# Designing a minibinder for a hemerythrin-like protein

The target is a hemerythrin-like metal-binding protein from Gallionellaceae.

Target sequence: MFDMAEIDRQHRELVNMLNRLNDAVKNYESRNDIYRLIDEVISYTRLHFATEELLMVQSGFPEIESHKRMHAELIKDTLHLKDKLDYVGEDMFSDWFNHWPFGRVLAHIQYGDKQIGDHIYQYDSGLPRRIVPDQFKHA

Starting binder sequence: SHEDAIQALVDASVRFLKGEFPGVSEADIRRKVERYAEVVRNDPDVLPVHGRQLFGVITFLVAAEIRRDQQ

Modelled complex:
């Protein structure tokens, strides 16, 4: 059944990509490699947000428009960070990465995934199942 | 174009679902698919890279709706 299991899988993959990006920054990998990893994270975040929005349409999530605006704002903030990295020297990459946006994206995913999971459970409450894995509760 | 890609996604989804649910009208299937396709229409950067995954999600969600309608 496609439900929160797909959201959980996407969240784990996004965390893996963020860890890979963080390692690339800390290890002074090439600027081209770091930008490629940032592009991959942005692209995967767009997929994740689209998947959440599709689930919100299916389940009649009552705050879908508010969530969509939040998704658009997070994407905009992440693109703005990428633009700033064009002007930041390599000695500042770690500071910029730590100050901004992937922590906010990750926090939104954790909090938003729980709200959607709770709603989907109510929508499809005829069957017992796990809606939100424990790793989303603590990440 | 983005709209051409959206239409291709819709048409592919409808074709797949019609094969899975031959007793359900194509018009009913198309209406359900297009409701989900609006999400993708609003983000022009997602479909070129993730079209296959979005096809899987949309067809799964519509199939679940069809099954609920049939009880």
């Amino acid at each position: 059944m496609f439900d929160m299991a797909e959201i959980d899988r996407q969240h784990r993959e996004l965390v893996n990509m963020l860890n890979r990006l963080n390692d690339a920054v800390k290890n002074y990998e090439s600027r081209n490699d770091i930008y490629r990893l940032i592009d991959e994270v942005i692209s995967y975040t767009r997929l994740h947000f689209a998947t959440e929005e599709l689930l919100m349409v299916q389940s009649g999530f009552p705050e879908i428009e508010s969530h969509k605006r939040m998704h658009a704002e997070l994407i905009k903030d992440t693109l703005h960070l990428k633009d700033k990295l064009d002007y930041v020297g390599e000695d500042m990459f770690s500071d910029w990465f730590n100050h901004w946006p992937f922590g906010r994206v990750l926090a939104h995913i954790q909090y938003g995934d729980k709200q959607i999971g709770d709603h989907i459970y109510q929508y499809d409450s005829g069957l017992p199942r796990r809606i939100v894995p424990d790793q989303f509760k603590h990440a | 174009s983005h709209e051409d890609a959206i239409q291709a996604l819709v048409d592919a989804s409808v074709r797949f679902l019609k094969g899975e649910f031959p007793g359900v009208s194509e018009a009913d299937i198309r209406r359900k698919v297009e409701r989900y396709a609006e999400v993708v229409r609003n983000d022009p950067d997602v479909l070129p890279v993730h079209g296959r995954q979005l096809f899987g999600v949309i067809t799964f969600l519509v199939a679940a709706e069809i099954r609920r309608d049939q009880q």

All structures and outcomes here are computed predictions, and none has been confirmed by experiment.

## The helical face around target Val57 and Gln58

The substitution A64G removes the methyl group of binder Ala64, which sits in helix 3 and only grazes target Gln58. How is this design predicted to fare against its parent, the starting sequence?

Result: About equally. Gly64 has no lasting contact with the target, which suggests that the methyl group contributes little. The parent sequence stays as it is.

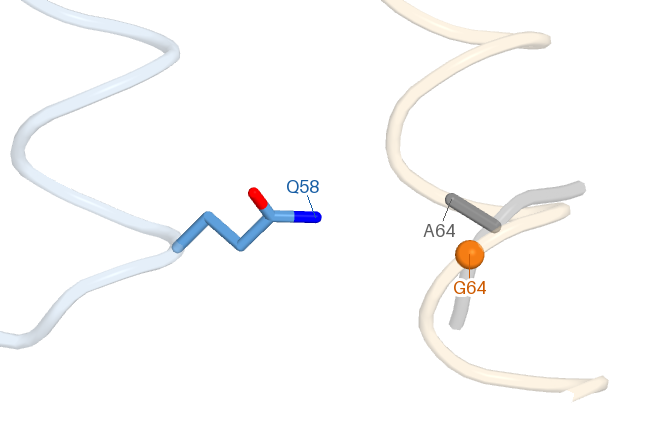
A64G beside target Gln58, with the old side chain in gray, the new one in orange and the target in blue. These views use one predicted model apiece and draw its polar contacts as dashes; some don't hold up in repeat predictions, and the text doesn't count them.

Binder Arg35, in helix 2, rests against target Val57 and hydrogen-bonds to its backbone. R35F puts an aromatic ring there. Does this design retain, exceed or fall short of the parent's predicted binding?

Result: It retains it, and the substitution is not kept. Phe35 lies against target Val57, and binder Val40 now meets target Leu54. The nonpolar contact may offset the lost hydrogen bond.

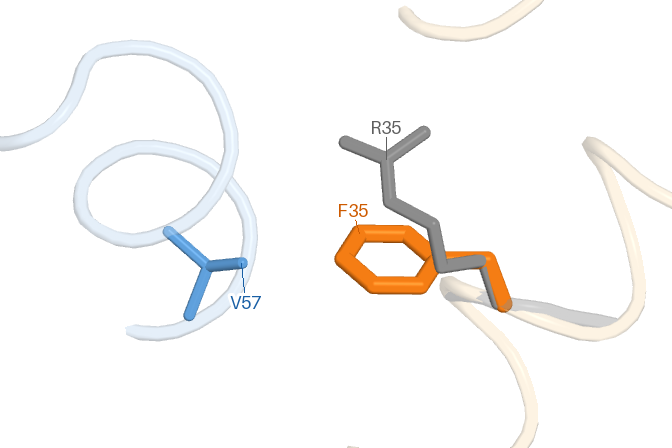
R35F near target Val57, with the old binder overlaid on the new pose.

V39E + L61A alters helices 2 and 3 together. Binder Val39 sits against target Glu53 and Leu54, while binder Leu61 touches target Phe2, Leu54 and Gln58 and hydrogen-bonds to Gln58 through its own backbone. What is the expected change in affinity?

Result: A large decrease, and the pair is dropped. The binder can no longer be placed reliably on the target. A negative charge beside target Glu53 and the loss of leucine's bulk are both plausible causes, but their effects cannot be separated.

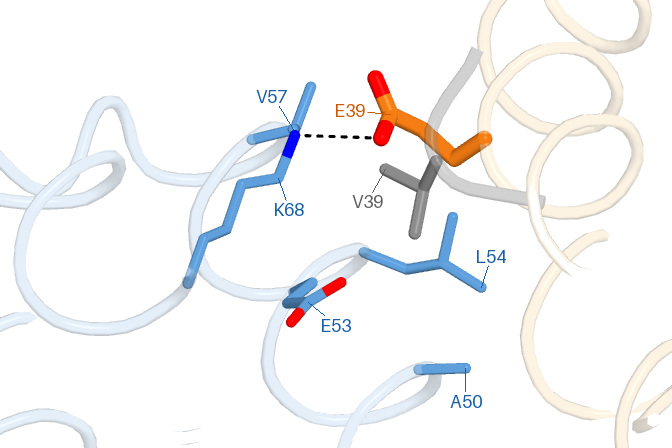
V39E with target Ala50, Glu53, Leu54, Val57 and Lys68.

R35V replaces binder Arg35, which reaches the backbone of target Val57, with a short, branched side chain. Is it a predicted upgrade over the parent sequence?

Result: No, it is a sideways move, and arginine stays. Val35 only brushes target Val57, so close contact here appears dispensable.

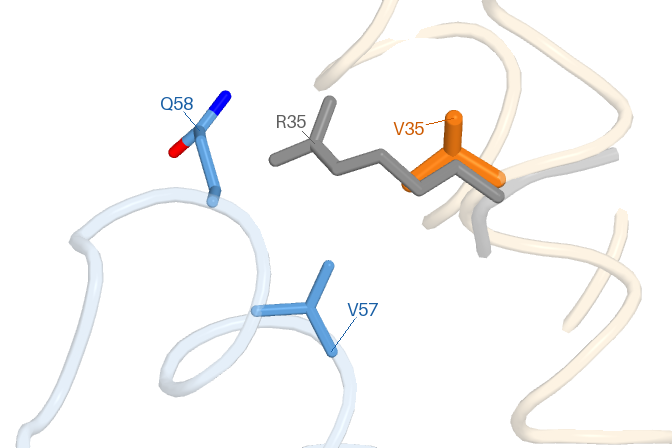
R35V with target Val57 and Gln58.

## The binder's loop and the first half of helix 3

Binder Asp45, in the loop between helices 2 and 3, lies against target Arg46 and forms a salt bridge with it. D45E keeps the charge and adds a methylene group. How does this design fare in the prediction?

Result: It fares better, and D45E enters the parent sequence. Glu45 still lies against target Arg46, but the salt bridge is absent from this model. Extra reach may suit the spacing, though the contacts do not explain the gain.

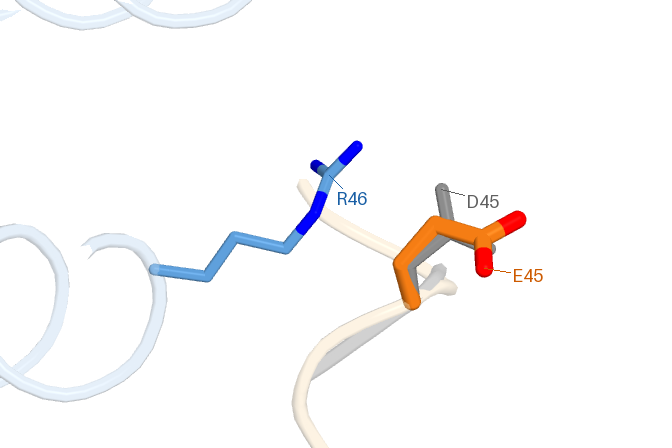
D45E beside target Arg46.

Binder Gly56, in helix 3, has no consistent contact with the target. G56L gives it a sizeable nonpolar side chain. Does modelled binding match, exceed or fall short of the parent's?

Result: It matches it, so glycine remains. Leu56 also finds no steady partner, which probably explains why the added bulk makes little difference.

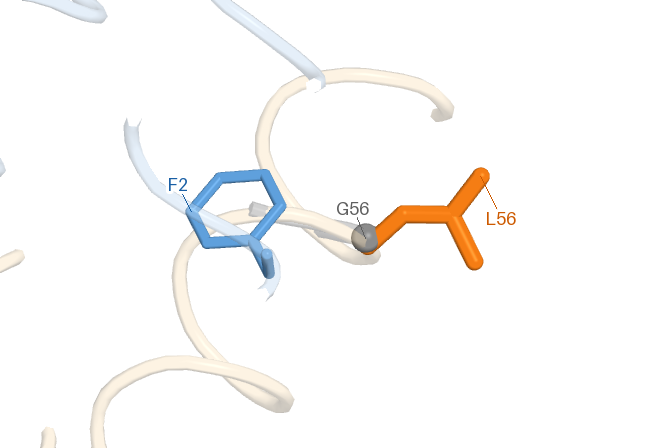
G56L with target Phe2.

Binder His50, early in helix 3, hydrogen-bonds to both the side chain and backbone of target Ser43, and nestles against target Ser43, Tyr44 and Leu47. Is H50R expected to raise affinity, lower it or leave it alone?

Result: It is expected to lower it, and histidine stays. Arg50 touches the same residues and still bonds to target Ser43, but loses the bond to its backbone. The compact ring probably fits this site more precisely than a long, flexible chain.

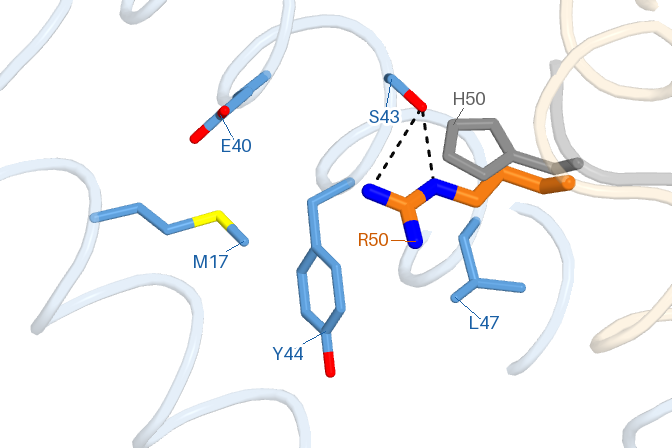
H50R among target Met17, Glu40, Ser43, Tyr44 and Leu47.

H50D exchanges the same binder histidine, with its bonds to target Ser43 and its contact with Tyr44 and Leu47, for a short acid. Is this an upgrade in predicted binding?

Result: No, it is a large downgrade and is discarded. No trustworthy bound arrangement emerges, so there are no new contacts to inspect. Taken with the arginine design, this suggests that the site depends on histidine's combination of shape and hydrogen bonding.

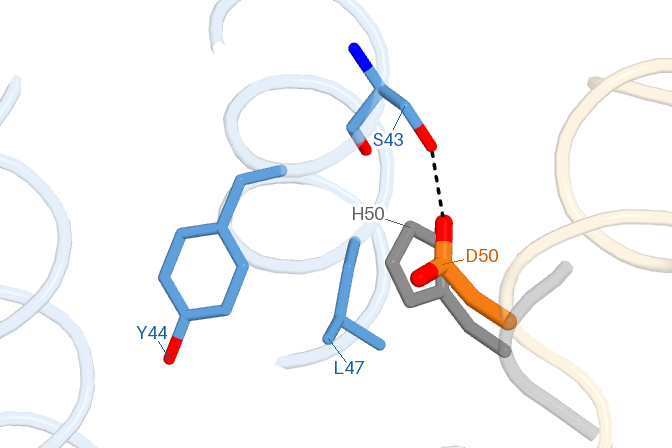
H50D with target Ser43, Tyr44 and Leu47.

## The helices over target Leu54 and Val57

In the current parent, binder Arg35 hydrogen-bonds to the backbone of target Val57. R35M offers a flexible, uncharged side chain instead. How is this design predicted to fare?

Result: It fares worse and is set aside. Met35 rests on target Val57 without the hydrogen bond. Phenylalanine and valine give up that bond at no evident cost, so the contacts do not account for this drop.

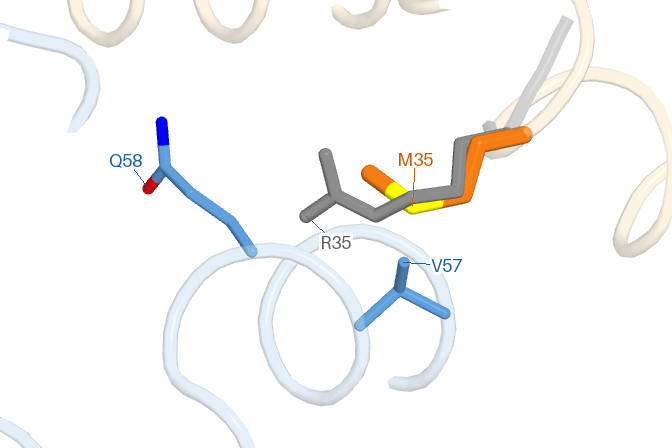
R35M with target Val57 and Gln58.

The binder's own Val57, in helix 3, presses against target Leu54. V57I enlarges it by one carbon. Does the design retain, exceed or fall short of the parent's computed binding?

Result: It exceeds it, and V57I is carried forward with D45E. Ile57 reaches target Phe2 and Thr51 as well as Leu54. It likely fills this largely nonpolar patch more completely while preserving valine's branched shape.

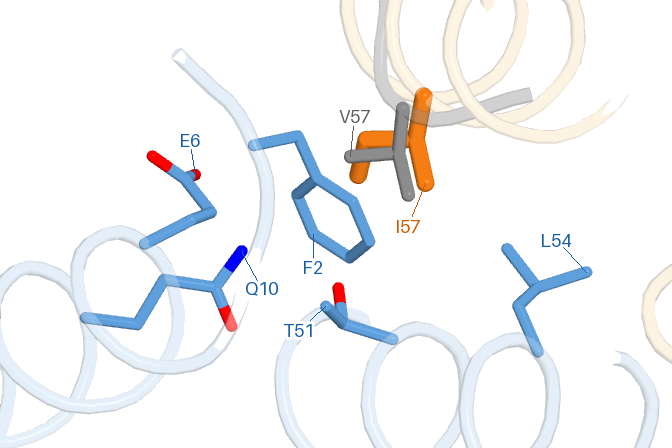
V57I among target Phe2, Glu6, Gln10, Thr51 and Leu54.

One helical turn along, binder Leu61 contacts target Phe2, Leu54 and Gln58, and its backbone hydrogen-bonds to that glutamine. What affinity change is expected from L61M?

Result: A decrease, so leucine stays. Met61 still meets target Leu54 and Gln58, but the Phe2 contact and the hydrogen bond disappear. Nonpolar character alone seems insufficient here, and leucine's branching may provide the better fit.

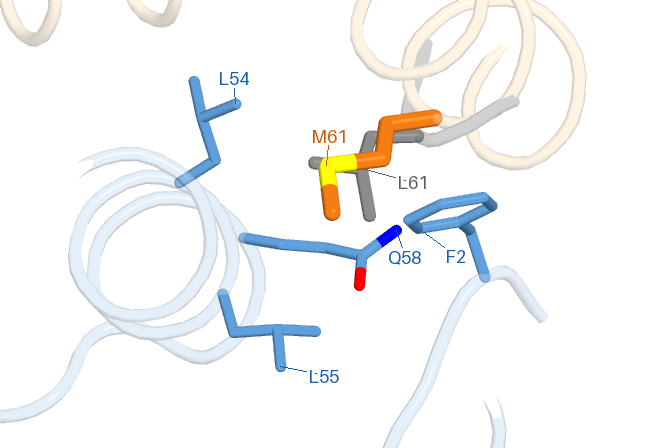
L61M with target Phe2, Leu54, Leu55 and Gln58.

## Around target Glu53 and the far end of binder helix 3

Binder Asp43, in the loop, forms a salt bridge with target Arg46. D43H replaces the acid with a mostly neutral ring. Is it a predicted upgrade over the parent sequence?

Result: Yes, and it joins the parent. His43 lies against target Phe49, Ala50 and Glu53 and hydrogen-bonds to Glu53. Binder Glu45 now makes the salt bridge to target Arg46, and binder Val46 gains contact with target Leu47. In exchange, binder Val39 loses target Ala50, and binder Leu54 loses target Leu47. The benefit may come from engaging more of the target helix while a neighbour takes over the charge pairing.

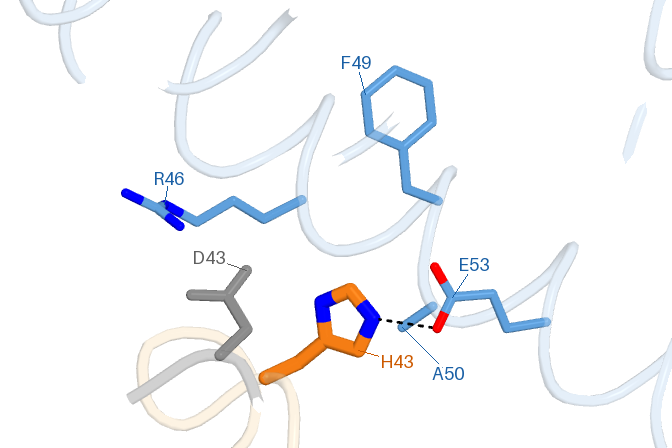
D43H with target Arg46, Phe49, Ala50 and Glu53.

V39S + R68K changes binder Val39, which rests on target Glu53 and Leu54, and binder Arg68, which hydrogen-bonds to target Tyr123 from the end of helix 3. How does the modelled design fare against its parent?

Result: It fares worse, and neither substitution is kept. Ser39 only skims target Glu53, Leu54, Val57 and Lys68, and the binder's new lysine hardly reaches target Tyr123. Looser packing, the missing hydrogen bond or both could be responsible.

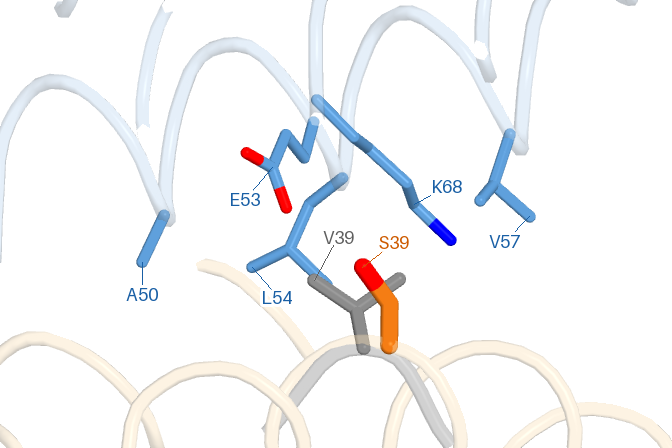
V39S with target Ala50, Glu53, Leu54, Val57 and Lys68.

F60R + E65D alters two positions in helix 3. In the parent, binder Phe60 has no stable partner on the target, and binder Glu65 only grazes target Gln58. Does predicted binding match, exceed or fall short of the parent's?

Result: It exceeds it, and both substitutions are carried forward. Arg60 lies against target Phe2 and forms a salt bridge with target Glu6, while Asp65 hydrogen-bonds to target Gln58. These contacts plausibly outweigh the one lost between binder Ile57 and target Leu54, although neither substitution can be credited alone.

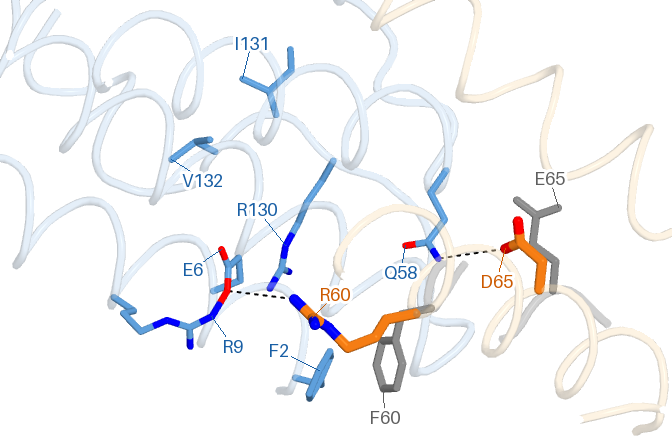
F60R + E65D with target residues including Phe2, Glu6, Arg9 and Gln58.

Binder Arg68 now rests on target Tyr123, hydrogen-bonds to it and forms a salt bridge with target Asp124. What is the expected affinity change for R68H?

Result: None to speak of, and arginine remains. His68 gives up those interactions and makes only glancing contact with target Tyr123. Contacts near the binder's end may therefore matter less than they appear to, perhaps because water competes for them.

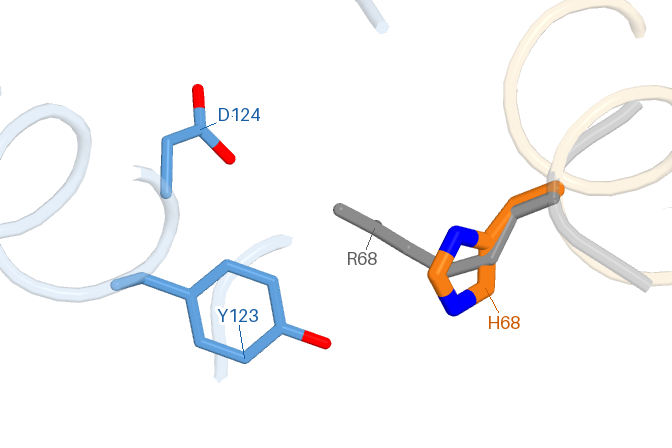
R68H beside target Tyr123 and Asp124.

Binder His43 touches target Phe49, Ala50 and Glu53 and hydrogen-bonds to that glutamate. H43Q swaps its ring for an amide. Is this an upgrade in computed binding?

Result: No, it is a sideways move, and histidine stays. Gln43 keeps the bond to target Glu53 without the ring's packing, which suggests that the hydrogen bond is the more useful feature.

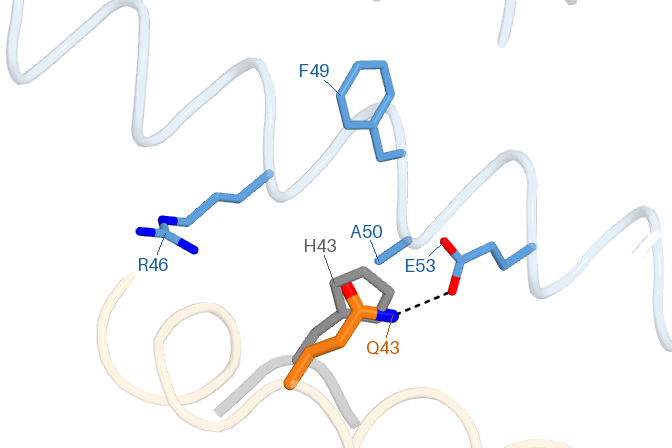
H43Q with target Arg46, Phe49, Ala50 and Glu53.

## The whole interface

The best design carries D43H + D45E + V57I + F60R + E65D. It is predicted to bind far better than the starting sequence, and its interface is modelled with confidence.

Final binder sequence: SHEDAIQALVDASVRFLKGEFPGVSEADIRRKVERYAEVVRNHPEVLPVHGRQLFGIITRLVAADIRRDQQ

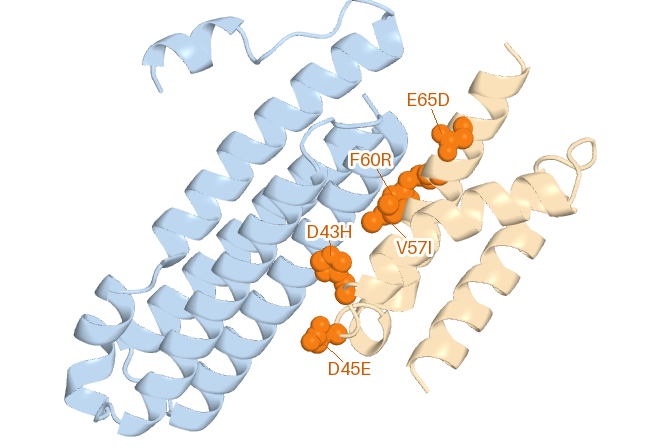
The final complex, with the target in pale blue, the binder in pale orange and the side chains that differ from the start as orange spheres.

The predictions favor branched, nonpolar side chains at the centre of the binder's face: isoleucine at 57 against target Thr51, leucine at 61 against target Leu54 and Gln58, and probably valine at 39, a position changed only alongside others. They also favor histidine at binder position 50, bonded to target Ser43. Binder Tyr36 and Ile58 help cover target Leu54 but are untested.

Around this centre, the predictions favor well-matched polar partners. The binder's loop does best with a hydrogen-bond donor, histidine or glutamine, at 43 for target Glu53, and glutamate at 45 for target Arg46. In helix 3, Arg60 and Asp65 are favored as a pair, facing target Glu6 and Gln58 respectively.

Binder positions 56, 64 and 68 tolerate the single substitutions tried, and 35 accepts phenylalanine or valine, though methionine fares worse. The predictions argue most strongly against aspartate at 50 and against glutamate at 39 combined with alanine at 61. They also disfavor arginine at 50, methionine at 61, and serine at 39 combined with lysine at 68.